Nanobody variants against a DUF5611 domain-containing protein

The surface this nanobody covered on its target, a DUF5611 domain-containing protein from Euryarchaeota, was largely helical, with strands and loops making up the rest. It mixed aliphatic and aromatic side chains with polar and charged ones. All structures were computer models, and the effects on binding were predicted from them, not measured.

Target sequence, possibly one domain of the protein: MQEYKLKRGFKPETDRIHECLKEAFPSEIKEEDGKFVTSYGVLSKITVWIEGKKLAVDTESDTSMTDDELILDSNKRFRDFLYAATGYTAKERLKQAKKEVSK

Starting nanobody: QVQLVESGGGLVQAGGSLRLSCAASRYTDSIKVMAWFRRAPGKEREFVAAIIVKTGRTYYADSVKGRFTISRDHAKNTVSLQMNSLRPEDTAVYYCAISLTLLGFDEELFYDYWGQGTRVTVSA

The predicted pose of the binder on its target:
Amino acid sequence: MQEYKLKRGFKPETDRIHECLKEAFPSEIKEEDGKFVTSYGVLSKITVWIEGKKLAVDTESDTSMTDDELILDSNKRFRDFLYAATGYTAKERLKQAKKEVSK
Amino acid sequence: QVQLVESGGGLVQAGGSLRLSCAASRYTDSIKVMAWFRRAPGKEREFVAAIIVKTGRTYYADSVKGRFTISRDHAKNTVSLQMNSLRPEDTAVYYCAISLTLLGFDEELFYDYWGQGTRVTVSA
């Protein structure tokens, strides 16, 4: 489970996160215990919710997956989701993680 | 706890070759990806190459494609990086890393175990 900061203007609202997830993944999204659940490709389970003012994401991977194109596409879609939901790129999120550790 | 030890770094002339090796202190079936990252002076650590343990599929940063080859020895939990046609811009500390997931194999934050690094210097 990872928690992600949201950039200014990217509100911690469940409807917005639901739309981000829907745009990134073609699969059906279910709501379970106040969380949104879907799956795609190498990601056998993707669970997202709002935790306070942050985006919480939990993932499970199909580690037996051998379809390289699907592995790559799964990773691209997940990266696109995080960018859409948080407003931060992977490099920016890494920089934030390093800043929090140094506090 | 998996400990990683890199070796094979050193000083080499541009156009030359080096082979880096990384040994894991123990094997575990949970290891999914073995990779190399590098940090040049004044820069952030960047992805170089990865190999998927189960399939042997390899991935490379654009800057090293065609020059670097990642490989692994199944029996010894060893990953290697053959670096050919080296350039001064390849000068960096090279880090071995292991991930327990197939997610984010080109992203530093998805790696669980890291080596101490081995220095590679490429002179003009």

Residues are numbered sequentially along each chain, not by an antibody scheme. Every edit was made in the nanobody, on the best design at that point, called the baseline.

The first variant combined Ile52→Leu and Arg57→Ile in CDR2. Ile52 had made no consistent contact, while Arg57 had lain against target Asp68 and formed a salt bridge with it. The pair was predicted to bind better and became the baseline. Leu52 reached target Ile71, and Ile57 stayed against Asp68 without the charge pairing. Elsewhere, binder Glu107 lost its salt bridge to target Arg79 and met target Ala90. Added nonpolar contact may have outweighed the lost salt bridges, though neither edit was tested alone.

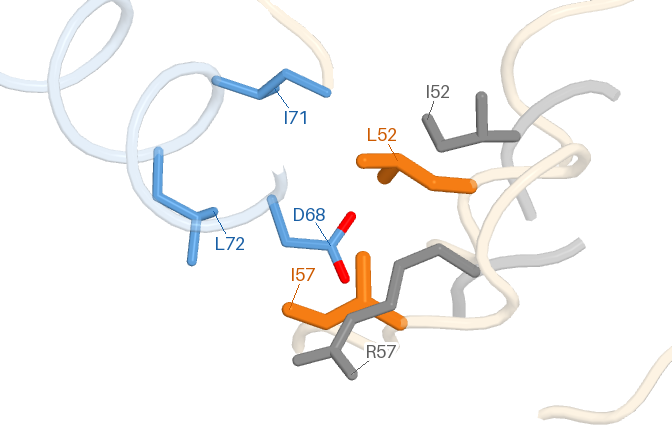
Ile52→Leu and Arg57→Ile, with old side chains in gray, new ones in orange, and target Asp68, Ile71 and Leu72 in blue. Each close-up shows one of several predicted models, with close polar atoms joined by dashes; only those that persist from model to model count as bonds in the text.

Lys32→Asp changed a CDR1 residue that had rested on target Thr63 and hydrogen-bonded to its backbone. Predicted binding was stronger, and the edit was kept. Asp32 only grazed Thr63, but CDR2 made new contacts: Lys54 with target Thr63, Thr55 with target Ser64, and Ile57 with target Thr66, which Thr55 left. Binder Thr101 lost its hydrogen bond to target Ser61, and Leu102 its contact with target Val42. The shorter side chain may have let CDR2 settle onto the target loop around Thr63.

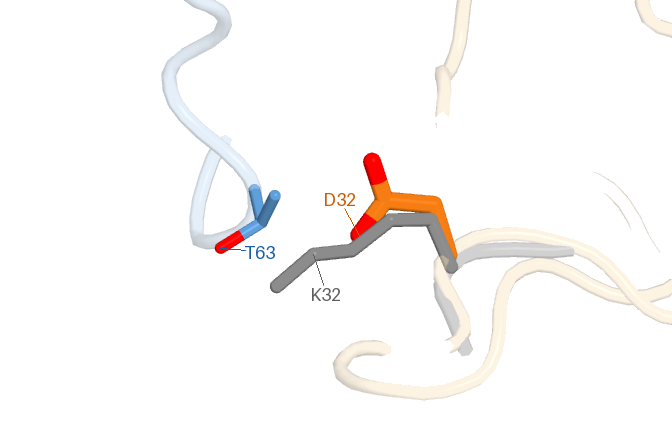
Lys32→Asp beside target Thr63, with the old binder laid onto the new pose.

Leu103→Pro replaced a CDR3 leucine that had nestled among target Leu43, Thr59 and Phe78. The variant was predicted to bind far worse. It could not be placed reliably on the target, so there were no new contacts to read. Proline has less reach than leucine and constrains the backbone, and probably could not fill this mostly nonpolar site.

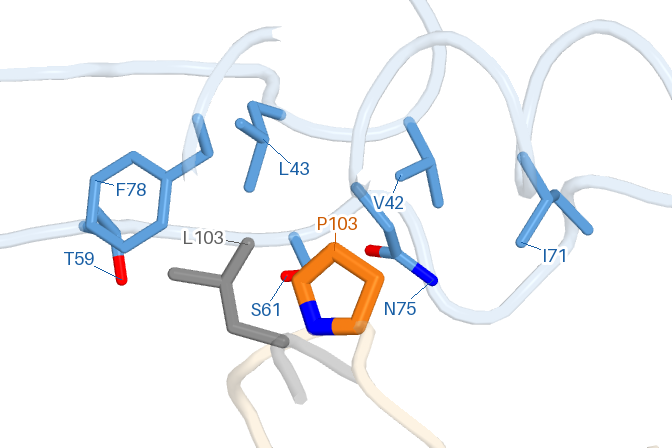
Leu103→Pro with target Val42, Leu43, Thr59, Ser61, Ile71, Asn75 and Phe78.

Leu103→Asp and Phe105→Gly together altered the same leucine and a CDR3 ring that had lain across target Leu72 and Asn75. They were expected to hurt binding badly, and the binding geometry became uncertain. Burying a charge and removing a large nonpolar side chain could each be costly, but their shares could not be separated.

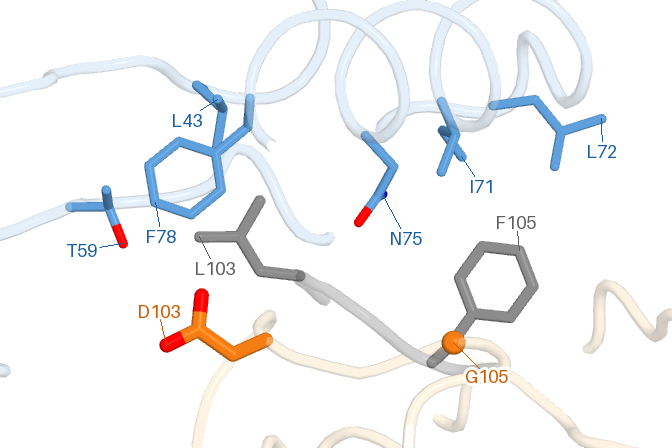
Leu103→Asp and Phe105→Gly laid onto the baseline pose, with target Leu43, Thr59, Ile71, Leu72, Asn75 and Phe78.

Further along CDR3, Leu109→Asp changed a residue that had leaned on the target's helical Arg93 and Leu94. Predicted binding was much weaker. Asp109 formed a salt bridge with Arg93 and touched target Ala90 but no longer reached Leu94, while binder Glu107 came against target Arg79. The new charge pair apparently did not repay the lost nonpolar contact.

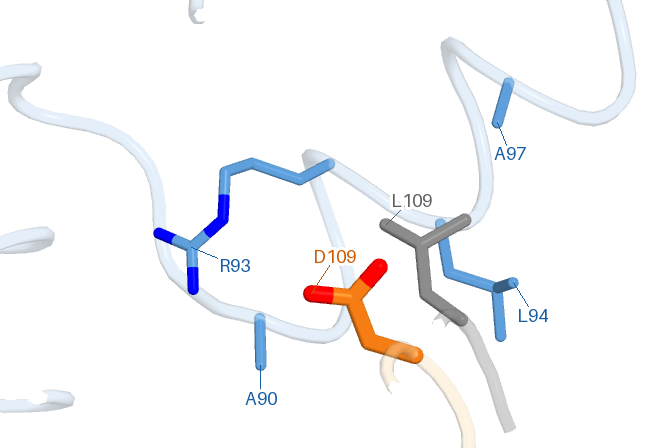
Leu109→Asp with target Ala90, Arg93, Leu94 and Ala97.

Leu103→His put an imidazole ring where leucine had met target Leu43, Thr59 and Phe78. The edit was predicted to impair binding severely, and no dependable arrangement of the complex emerged. A flat, polar ring was probably a poor substitute for a branched hydrocarbon here.

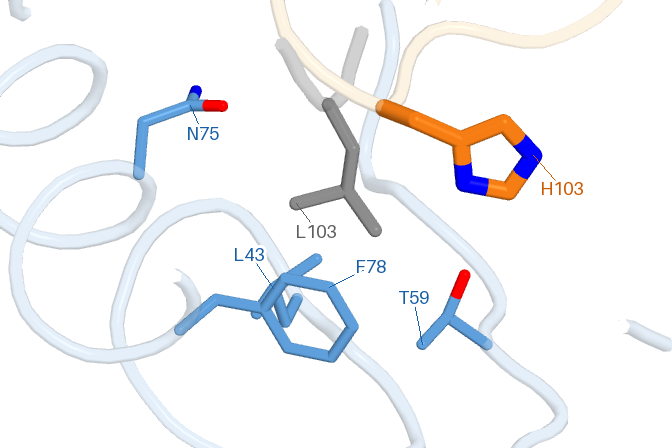
Leu103→His laid onto the baseline pose, with target Leu43, Thr59, Asn75 and Phe78.

Another variant paired Lys54→Asn with Leu103→Tyr. Lys54, in CDR2, had touched target Thr63 and hydrogen-bonded to target Ser64, and Leu103 had occupied its site beside target Phe78. The variant was predicted to bind much more weakly, and its position on the target was unresolved. Asparagine may have been too short, or tyrosine too bulky, or both.

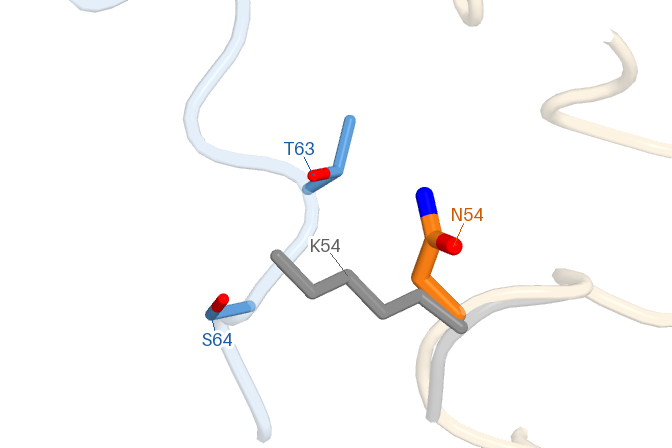
Lys54→Asn laid onto the baseline pose, with target Thr63 and Ser64.

Leu102→Phe enlarged a CDR3 residue whose side chain had contacted target Ser61 and Thr63, and whose backbone had hydrogen-bonded to target Asn75. It was predicted to bind far worse, with no trustworthy model of the interface. The ring may have lacked room against the target, disturbing the backbone hydrogen bond as well.

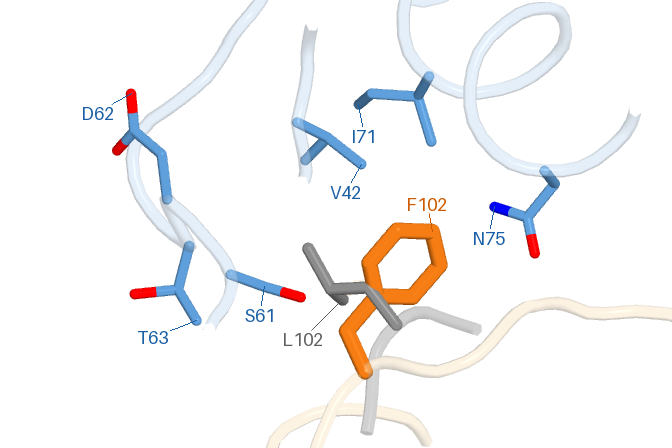
Leu102→Phe laid onto the baseline pose, with target Val42, Ser61, Asp62, Thr63, Ile71 and Asn75.

Leu109→Glu returned to the leucine that had rested on target Arg93 and Leu94. It was expected to hurt binding, though less than aspartate had. Glu109 lay along Arg93 and formed a salt bridge with it, but lost Leu94. Binder Glu44 also paired with target Lys91, and binder Glu107 touched target Arg79. Glutamate's extra methylene may have preserved some of the packing that aspartate gave up.

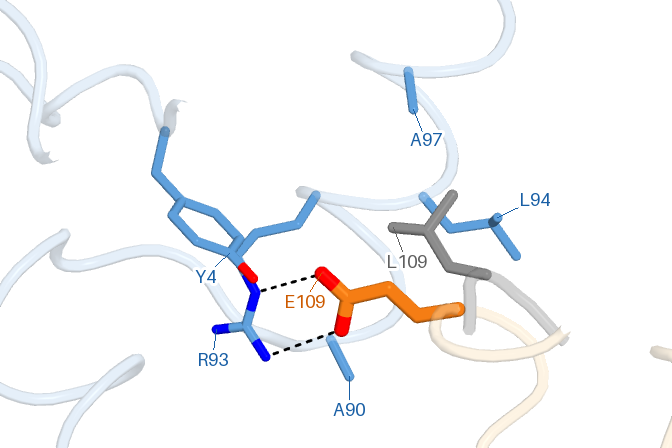
Leu109→Glu with target Tyr4, Ala90, Arg93, Leu94 and Ala97.

Phe105→Met exchanged the ring that had covered target Leu72 and Asn75 for a flexible nonpolar chain. Predicted binding was far weaker, and the nanobody's placement was uncertain. This suggested that the site needed the ring's broad, rigid shape as well as its hydrophobicity.

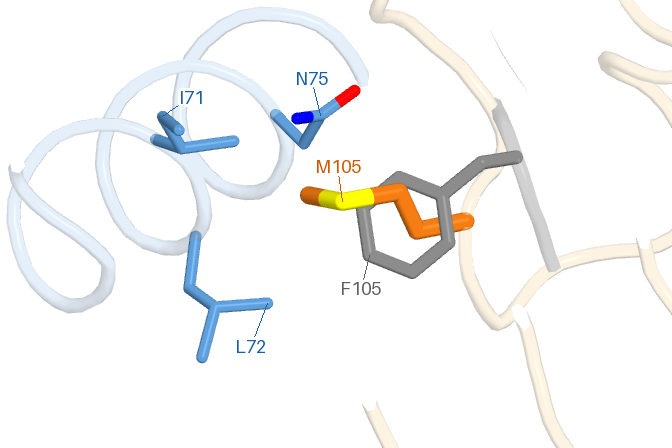
Phe105→Met with target Ile71, Leu72 and Asn75.

Leu109→Ile moved the branch point of the side chain lying on target Arg93 and Leu94. Predicted binding was essentially unchanged, and the baseline kept leucine. Ile109 held both contacts, consistent with a site that favored aliphatic character but allowed some variation in shape.

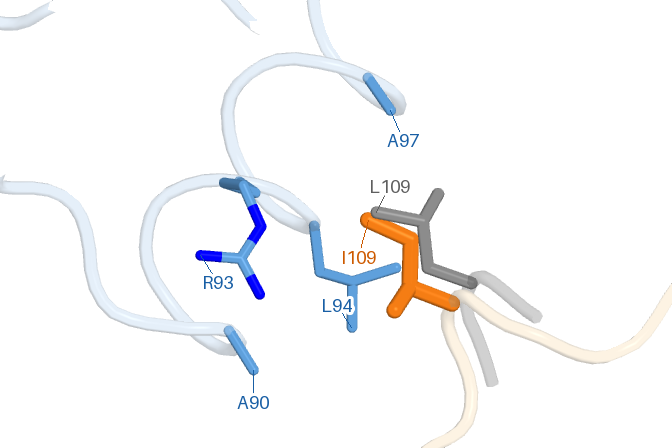
Leu109→Ile with target Ala90, Arg93, Leu94 and Ala97.

Leu103→Trp brought the largest aromatic side chain to leucine's place among target Leu43, Thr59 and Phe78. It was expected to hurt binding greatly, and the modelled complex was too uncertain to interpret. Together with the other replacements here, this pointed to a snug site suited to leucine's size and nonpolar character.

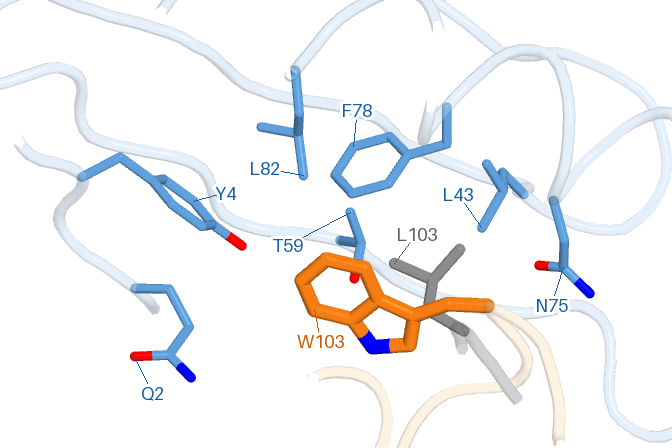
Leu103→Trp with target Gln2, Tyr4, Leu43, Thr59, Asn75, Phe78 and Leu82.

Lys54→Met gave an uncharged chain of similar length to the position that had contacted target Thr63 and hydrogen-bonded to target Ser64. The variant was predicted to bind far more weakly and had no well-defined place on the target. Lysine's amino group probably mattered, through its charge or its hydrogen bonding.

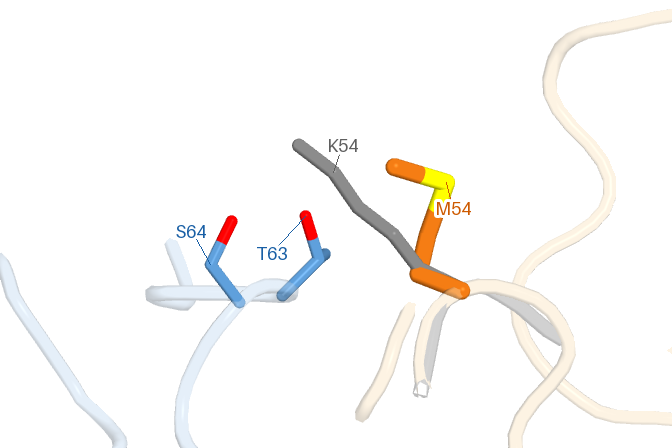
Lys54→Met laid onto the baseline pose, with target Thr63 and Ser64.

Phe110→Tyr added a hydroxyl to a CDR3 ring that had touched target Phe78. The edit was predicted to improve binding and entered the baseline. Tyr110 hydrogen-bonded to Tyr4 on a target strand, in place of the Phe78 contact. Binder Arg39 no longer sat near the like charge of target Lys98, while Leu103 lost contact with target Thr59 and Leu109 with target Arg93. The new hydrogen bond was the likeliest source of the gain, perhaps aided by reduced repulsion.

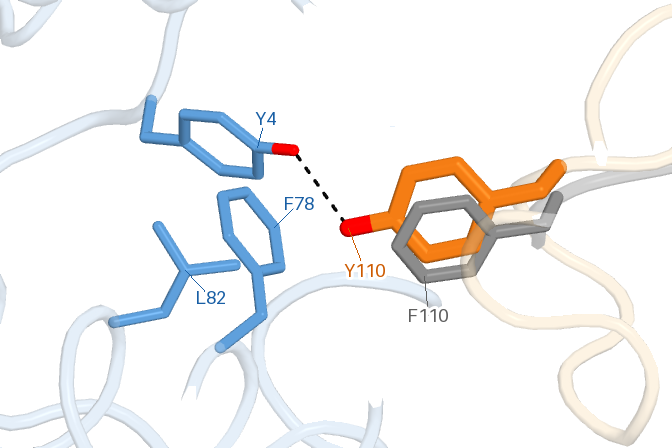
Phe110→Tyr with target Tyr4, Phe78 and Leu82.

Tyr110→Gly removed the side chain that had bonded to target Tyr4. Predicted binding was much weaker. Gly110 made no lasting contact and the nanobody shifted on the target, suggesting that the ring had also helped hold CDR3 in position.

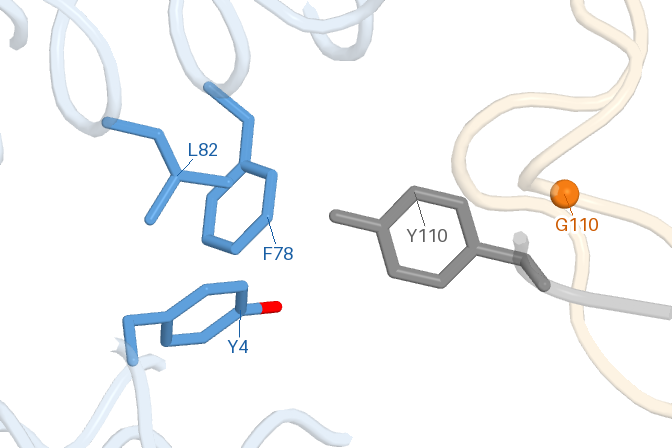
Tyr110→Gly with target Tyr4, Phe78 and Leu82.

Ile57→Gln was combined with Tyr110→Phe. Ile57 had rested against target Thr66 and Asp68, and Tyr110 had bonded to target Tyr4. The variant was predicted to bind far worse, and its interface could not be modelled with confidence. Losing the hydroxyl presumably cost something, but earlier baselines had docked with Phe110, so the polar Gln57 probably contributed too.

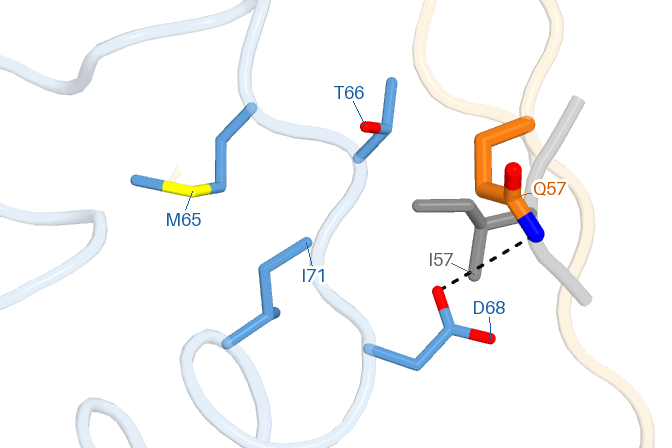
Ile57→Gln with target Met65, Thr66, Asp68 and Ile71.

The best design carried Lys32→Asp, Ile52→Leu, Arg57→Ile and Phe110→Tyr. It was predicted to bind far more tightly than the start, with a confidently modelled interface.

Final nanobody: QVQLVESGGGLVQAGGSLRLSCAASRYTDSIDVMAWFRRAPGKEREFVAAILVKTGITYYADSVKGRFTISRDHAKNTVSLQMNSLRPEDTAVYYCAISLTLLGFDEELYYDYWGQGTRVTVSA

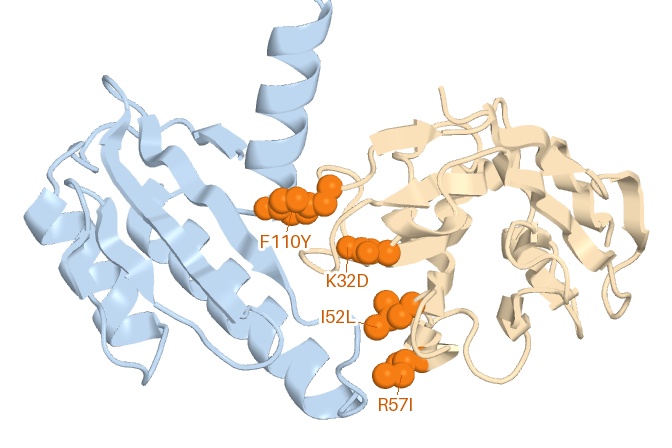
The final complex, with the target in pale blue, the nanobody in pale orange and side chains that differ from the start as orange spheres.

Overall, the predictions favored an interface carried by CDR3, with a closely fitted nonpolar center: Leu102 against target Ser61 and Thr63, Leu103 against target Leu43 and Phe78, and the Phe105 ring across target Leu72 and Asn75. The backbones of binder Leu102 and Gly104 hydrogen-bonded to that same Asn75. Binder Asp106 and Glu107 paired with target Arg79, and binder Glu108 with target Lys98, although no edit tested these acids. Tyrosine was preferred at binder position 110, where it reached target Tyr4, and leucine or isoleucine at 109. CDR2 gave support, with lysine favored at 54, Leu52 and Ile57 favored as a pair, and the unedited Tyr59 on target Asp68 and Leu72. In CDR1, aspartate was preferred to lysine at 32.

The predictions disfavored proline or an aromatic ring at binder position 103, phenylalanine at 102, methionine at 54 or 105, and glycine at 110. They also disfavored an acid at 109, even though it formed a salt bridge with the target.